# Design review: a minibinder for a YqaJ viral recombinase domain

The starting design was an 80-residue helical minibinder directed at a bacterial YqaJ viral recombinase domain-containing protein. All structures and binding effects here were computed, and none has been tested experimentally.

Target: MMTKEPAMPFTIVDLEQGTEVWREWRYGGVGASDAPAIMRENPWKSLAQLRAEREFGKRPASQTVRSSRAMARGVALEPEARAAYNRLTGHSVFPLCLQSNAHEWMRCSLDGICLDTGTAVEIKCGTGSYNSTAKNQRVPRHYYGQLQHTLAVTGFAAMDFFCYLPGRRPITINCARDEKYIERLISAEARFWESLGRG

Starting design: MRKEERIEALERLEKRSEDEEHKNLFKKLIKIIKNYKEDGKISKDEKSVIIRVLQILAVTNNPDSDSIMRFLQLILSSSR

The predicted pose of the binder on its target:
Amino acid sequence: MMTKEPAMPFTIVDLEQGTEVWREWRYGGVGASDAPAIMRENPWKSLAQLRAEREFGKRPASQTVRSSRAMARGVALEPEARAAYNRLTGHSVFPLCLQSNAHEWMRCSLDGICLDTGTAVEIKCGTGSYNSTAKNQRVPRHYYGQLQHTLAVTGFAAMDFFCYLPGRRPITINCARDEKYIERLISAEARFWESLGRG
Amino acid sequence: MRKEERIEALERLEKRSEDEEHKNLFKKLIKIIKNYKEDGKISKDEKSVIIRVLQILAVTNNPDSDSIMRFLQLILSSSR
Repeated sequence: MMTKEPAMPFTIVDLEQGTEVWREWRYGGVGASDAPAIMRENPWKSLAQLRAEREFGKRPASQTVRSSRAMARGVALEPEARAAYNRLTGHSVFPLCLQSNAHEWMRCSLDGICLDTGTAVEIKCGTGSYNSTAKNQRVPRHYYGQLQHTLAVTGFAAMDFFCYLPGRRPITINCARDEKYIERLISAEARFWESLGRG
Repeated sequence: MRKEERIEALERLEKRSEDEEHKNLFKKLIKIIKNYKEDGKISKDEKSVIIRVLQILAVTNNPDSDSIMRFLQLILSSSR
């Protein structure tokens, strides 16, 4: 029996992450990884630094994005990590790009999503992220905004934060949707986006 | 779970749809499933059809749509 449900709060954007078309789309709005700086929770990038990167036609290019050995290794490990997540959970998450219907500028590129179960996962393959999460058994503060941004776009009640390193036991932390935080996040992101004079 | 059951479920979804574009997408998906081999590759165009049907099914609260969505996501998670 088909029943009427509310429409999804997002539109699926059929783009492959890492391509130039994807970069044009991604940097035509606010992505999940921008959220910590916007919320002043990123110890490595201030809001002012993020604004400077995005102001006056400046856009990330493949050559100007700083690549580190650790960052490149994390990207290379992501498919392996996603496969491990799917084996451990029984889900079939896959990467997908989404755009908020409520806020056109609000976008995310999920590492993994499973639409029928309402499952989303953020995958981290770095030693620092792994060690911090293992020690504290919670999402590091500088990733919280990223997860809540994804929850705001998807409308999901929770998502997983998954830390993976080959040869170590993966760590999964379930992060619940935080409505009061999301209200502040959306407001801050809207102000940030308007401040760039986007047309 | 069987290929024929999935095709029949898609045919029911196609018949119920009032949107001509959605009907065409379901027809394309039926062709993809008929030719799909387990763990087989899918083309970029086939992937695009699958993703667009997923978007349609995600707002359809129907047992037929749940079964099909699960299968499509398995294809996408397994594909390179």

The binder sat on the target through its third and fourth helices and the loop between them. On helix 3, Ser48 hydrogen-bonded to target Asp14, Ile51 lay against Ile12 and Leu96, and Gln55 against Met8 and Ile12. Binder residues 58 to 61 followed the target's N-terminal segment. On helix 4, Met69, Gln73, Leu76 and Ser77 covered target Ser92, Phe94, Cys114, Leu115 and Asp116.

Each candidate was built on, and compared with, the best design so far, called the reference.

## The connecting loop and helix 4

The V59G+M69K+R70K candidate was predicted to bind less tightly than the reference. Gly59 gave up valine's packing against target Ala7, and Lys69 kept methionine's contact with Asp116 but lost Leu115. Position 70 only grazed Asp116 with either side chain. Binder Gln55 gained a hydrogen bond to the target's Ile12 backbone, while Ser48 and Thr60 lost their partners. The cost could not be assigned to any one change.

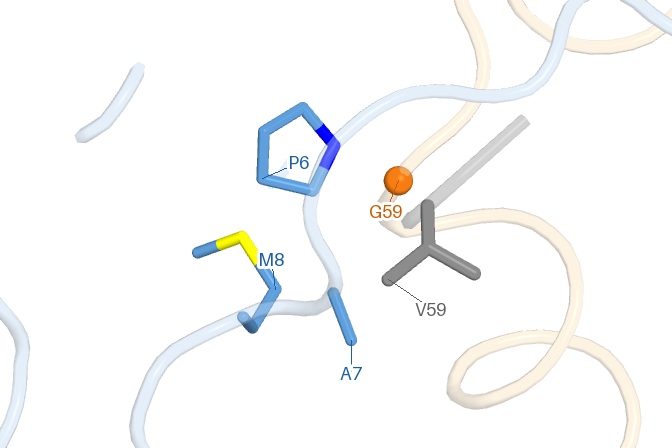
V59G near target Pro6, Ala7 and Met8, with the old side chain in gray, the new in orange and target residues in blue. In every panel, a dashed line is a polar contact in that particular model; only those that persist from model to model count as bonds in the text.

For Q73S+L74I, modelled affinity was compromised. Binder Gln73 had packed against target Phe94, Cys114 and Leu115 and hydrogen-bonded to the Leu115 backbone and Asp116. The shorter serine kept only the Asp116 bond. Ile74, like the leucine before it, hardly reached target Ser92. The thinner contact at 73 was a possible cause, but this pair did not isolate it.

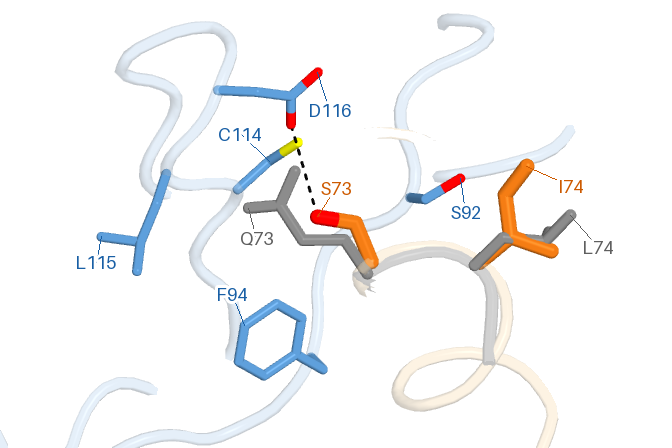
Q73S+L74I with target Ser92, Phe94, Cys114, Leu115 and Asp116.

I read R16E+D66N+R80Q as a predicted gain for binding, and it became the reference. The binder's terminal Arg80 had made no steady contact, whereas Gln80 packed against target Arg82 and hydrogen-bonded to it. A neutral amide plausibly suited that neighbor better than another positive charge, and Asn66 likewise removed a negative charge near target Asp116, which it only brushed. Position 16 stayed off the interface. The credit belonged to the three together.

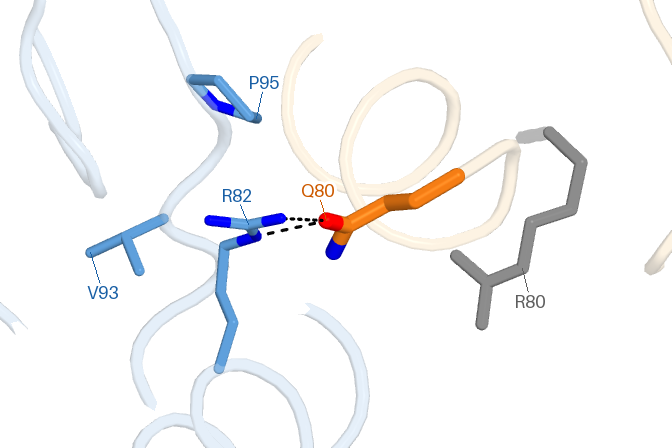
R80Q with target Arg82, Val93 and Pro95.

With L76Q, computed affinity diminished against the reference. Both side chains rested on target Phe94, so the contact survived while its chemistry changed. A polar amide probably made a poorer partner for the aromatic ring than leucine's compact hydrocarbon.

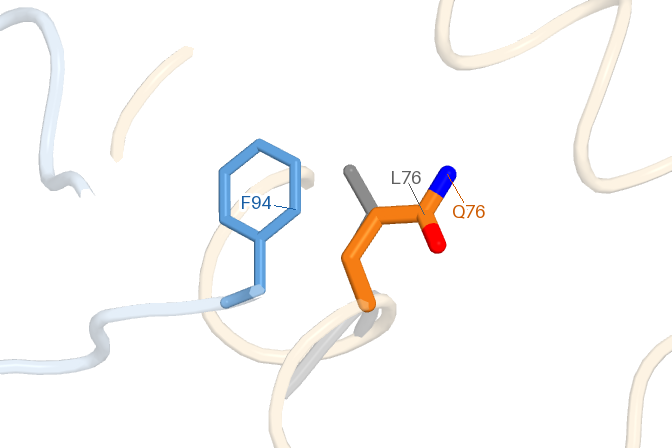
L76Q beside target Phe94.

The M69K mutant showed sharply diminished binding in the model. Methionine had spanned target Leu115 and Asp116, and lysine kept only Asp116. New hydrogen bonds from binder Ser77 to target Asn86 and the Val93 backbone did not compensate. A positive charge beside an aspartate looks attractive, but hydrophobic cover for Leu115 apparently mattered more.

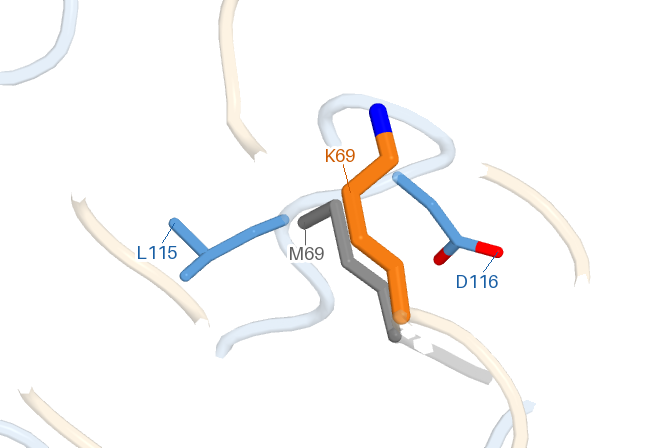
M69K with target Leu115 and Asp116.

The complex with L13I+L54V+Q73M was predicted to be weaker than the reference, and the binder took a different pose. Met73 still packed on target Phe94 and Leu115, but lost Cys114 and could not reproduce glutamine's hydrogen bonds. Val54 settled against Phe94, which leucine had only skimmed, and position 13 remained out of contact. The shift in pose made individual effects hard to separate.

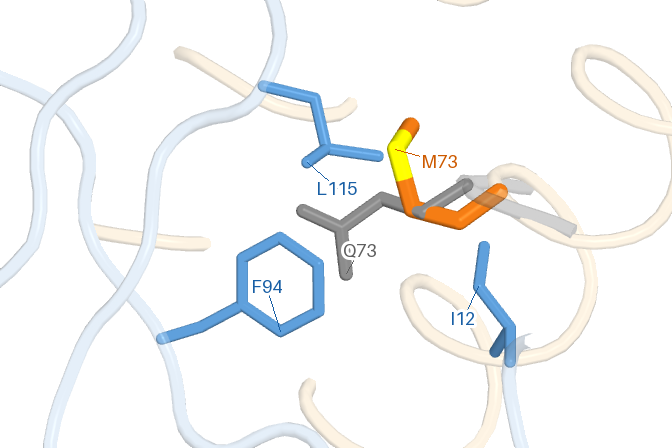
Q73M with target Ile12, Phe94 and Leu115, the old binder laid onto the new pose.

## Along the target's N-terminal segment

V59L fell into a lower predicted affinity class. Leucine in the binder's loop lay against target Ala7 just as valine had, so the larger side chain found no new partner. The contacts did not explain the decline.

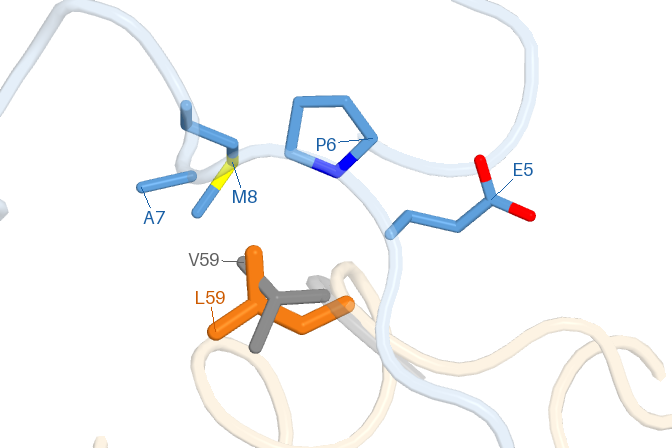
V59L near target Glu5, Pro6, Ala7 and Met8.

As I see it, V59Y+L74T was a modelled loss for binding. Tyrosine also reached only target Ala7. Thr74 turned a glancing contact with target Ser92 into a hydrogen bond, and binder Ser77 bonded to Asn86 and the Val93 backbone. Bulk at 59 may again have been unhelpful, although the threonine could have contributed. Added hydrogen bonds did not guarantee a better candidate.

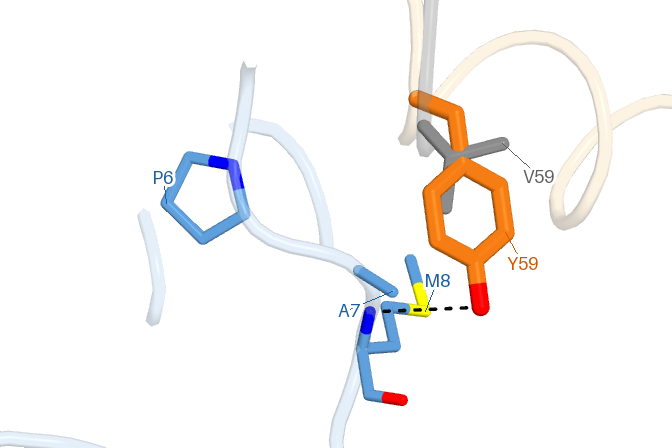
V59Y near target Pro6, Ala7 and Met8.

E16Q retained the reference's predicted affinity, and Glu16 stayed. Neither side chain on binder helix 1 touched the target steadily. This suggested that a negative charge at 16 was not what had helped in the earlier triple change.

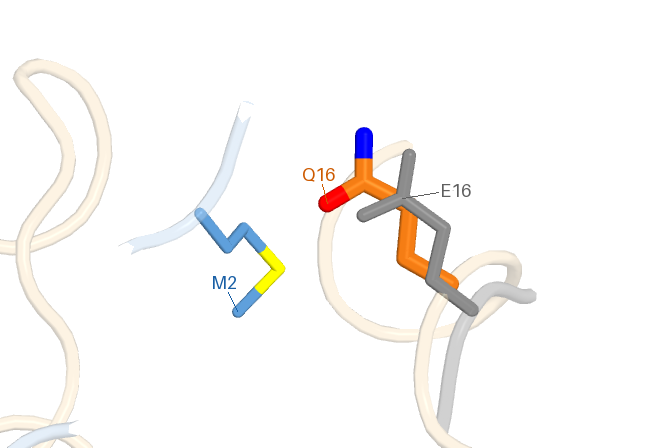
E16Q with target Met2.

## The faces of helices 3 and 4

In the I51L+R70K mutant, computed binding was enhanced, and both changes were carried forward. Binder Ile51 had only grazed target Ile12, Asp14 and Leu96 in the current reference, whereas leucine packed against them. Branching farther from the backbone may have let it fit this largely hydrophobic surface better. Lys70 preserved the salt bridge that Arg70 by then made with target Asp116. Binder Gln55 gained contact with Met8, while Ser48 lost its bond to Asp14 and Asn61 left Glu5. Leu51 was the likelier contributor, but was never tried alone.

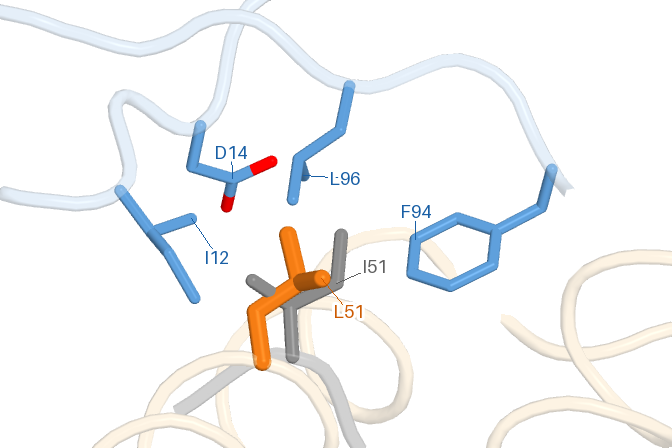
I51L with target Ile12, Asp14, Phe94 and Leu96.

The S48P+M69N candidate was expected to bind far less tightly than the reference. Asn69 lost target Leu115 and scarcely reached Asp116, and binder Gln73 lost its own hydrogen bond to Asp116. Pro48 remained as marginal to target Asp14 as serine had been, though proline can disturb a helix. The result agreed with M69K in suggesting that a polar residue could not replace methionine here.

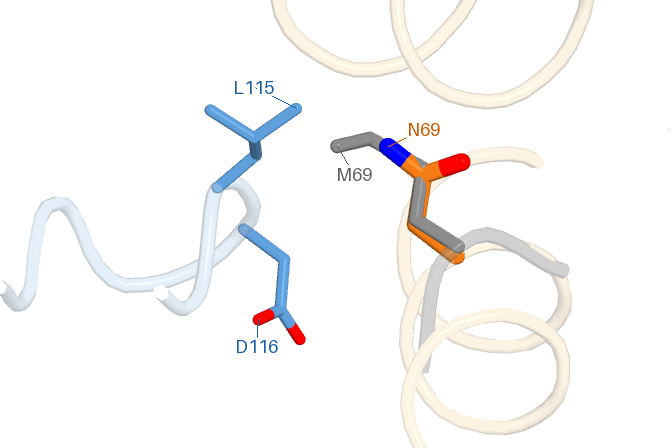
M69N with target Leu115 and Asp116.

For N24D+A58I+Q73S, predicted affinity was essentially unaltered, and the reference stood. Ile58 kept alanine's packing on target Met8, added Phe10 and formed a backbone-to-backbone hydrogen bond with Met8. Ser73 held only Phe94, and Asp24 lay away from the target. Binder Ser48 and Lys70 gained contacts, while Gln55 lost packing and Met69 slipped off Leu115. Gains and losses may have cancelled, so even losing the Leu115 contact was not always costly with methionine still present.

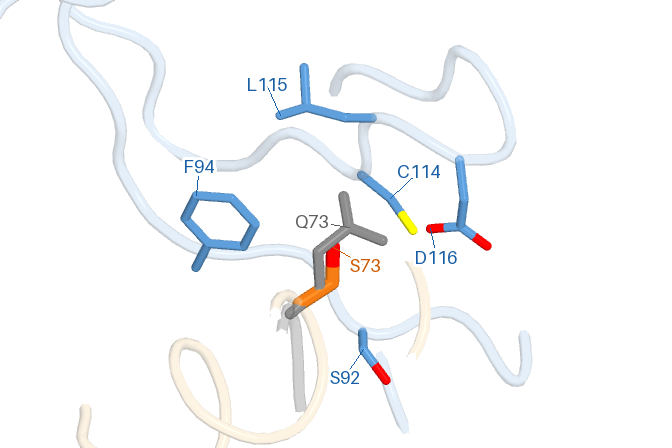
Q73S with target Ser92, Phe94, Cys114, Leu115 and Asp116.

I count L76Y as a large predicted loss for binding. Tyrosine still lay on target Phe94, and binder Ser48 regained its hydrogen bond to Asp14, so the contacts offered no clear explanation. Taken with L76Q, the result suggested a site suited to leucine's size and nonpolar character, where a second aromatic ring was no advantage.

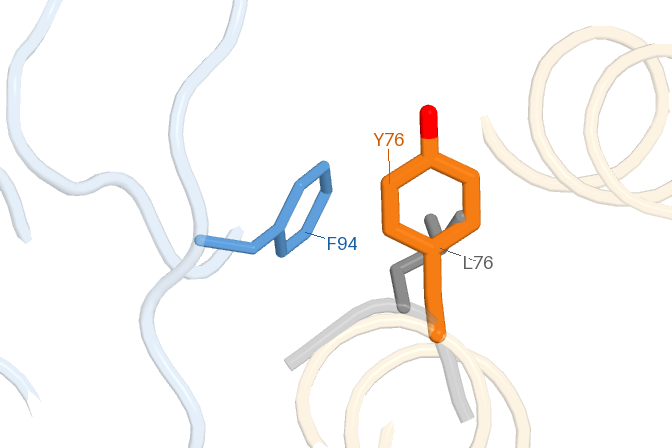
L76Y beside target Phe94.

## The loop and the Phe94 surface

V59G alone improved modelled affinity over the reference and was kept. Valine had packed against target Ala7 and Met8, while glycine barely met Met8, and binder Gln55 also lost its Met8 packing. The gain therefore came with less contact. Glycine may have relieved crowding or allowed an easier loop conformation, consistent with the leucine and tyrosine results. It also pointed to M69K as the likely liability in the first candidate, although the background differed.

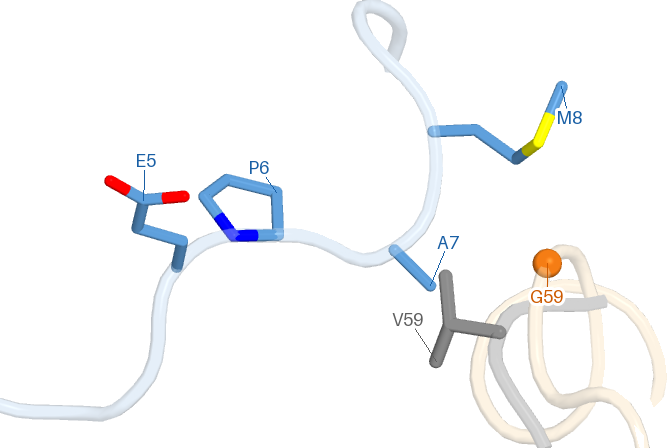
V59G near target Glu5, Pro6, Ala7 and Met8.

In the single Q73S mutant, predicted binding was preserved, and the reference kept glutamine. Serine lost target Cys114 and Leu115, including the backbone hydrogen bond, but held Phe94, added Ser92 and still bonded to Asp116. Binder Lys70 also packed against Asp116. Glutamine's extensive contacts were evidently replaceable in this background, which cautioned against blaming serine alone for the Q73S+L74I result.

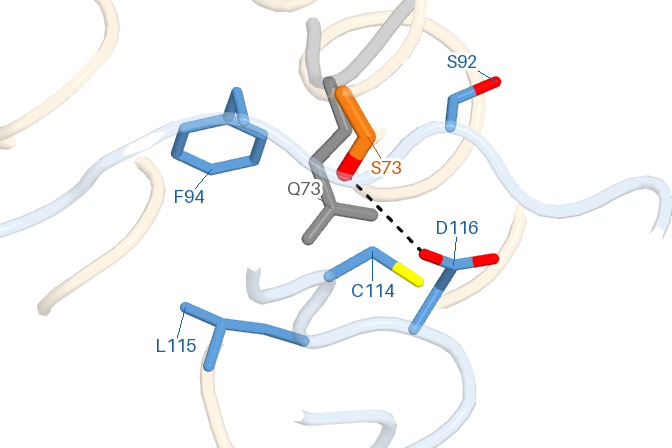
Q73S with target Ser92, Phe94, Cys114, Leu115 and Asp116.

The complex with G59V+Q73S+L76Y was computed to be far weaker than the reference. Val59 returned to target Ala7, Ser73 kept only its Asp116 bond, and Tyr76 stayed on Phe94. Helix 3 contacts rearranged: binder Leu51 and Leu54 left Ile12 and Leu115, respectively, for Phe94, and Gln55 lost its bond to the Phe10 backbone. The single changes made Tyr76 the main suspect, with the loss of glycine probably adding to the cost.

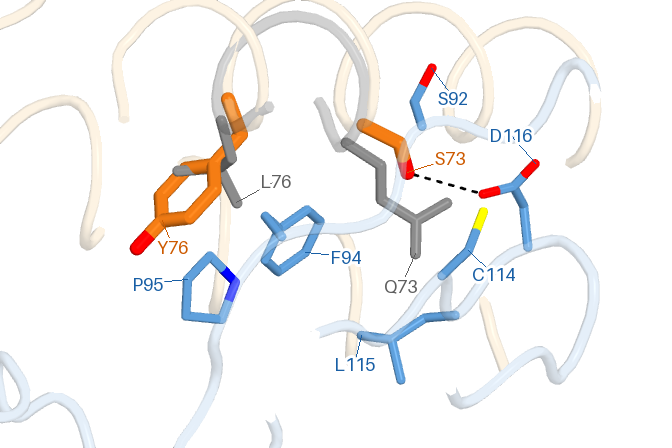
Q73S+L76Y with target Ser92, Phe94, Pro95, Cys114, Leu115 and Asp116.

## The whole interface

The best design overall was the V59G candidate, carrying R16E+I51L+V59G+D66N+R70K+R80Q relative to the start. It was predicted to bind far better than the starting design, with a confidently modelled interface.

Final design: MRKEERIEALERLEKESEDEEHKNLFKKLIKIIKNYKEDGKISKDEKSVILRVLQILAGTNNPDSNSIMKFLQLILSSSQ

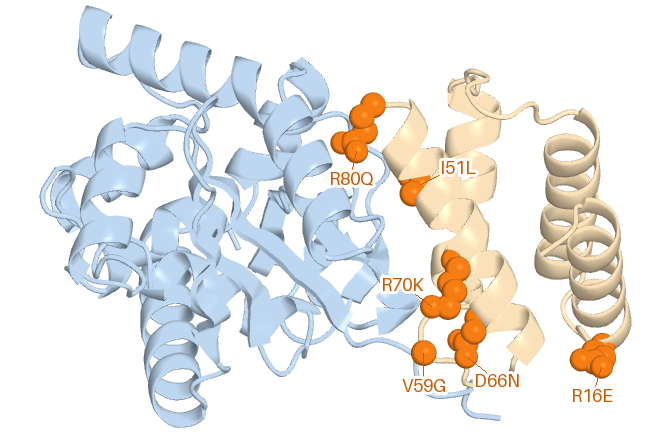
The final complex, with the target in pale blue, the binder in pale orange and side chains that differ from the start as orange spheres.

The predictions favored aliphatic or similarly nonpolar cover for the target's hydrophobic residues. The clearest cases were binder Met69 over Leu115 and Asp116, and Leu76 on Phe94. On helix 3, the final model placed Leu51 against Ile12 and Asp14, Leu54 against Leu115, and the Gln55 amide in hydrogen bonds with the Phe10 and Ile12 backbone.

Polar side chains suited the surroundings of Asp116: glutamine or, in the final background, serine at binder position 73, with lysine or arginine at 70. Ser77 lay against target Ser92. Neutral Gln80 belonged to a favorable set of changes, though it ended up on target Pro95 rather than Arg82. In the loop, the predictions favored glycine at 59, next to Ala58 on target Met8.

They argued against charged or polar replacements at 69, glutamine or tyrosine at 76, and bulk at 59. Extra contacts or hydrogen bonds alone were an unreliable guide to predicted affinity on this target.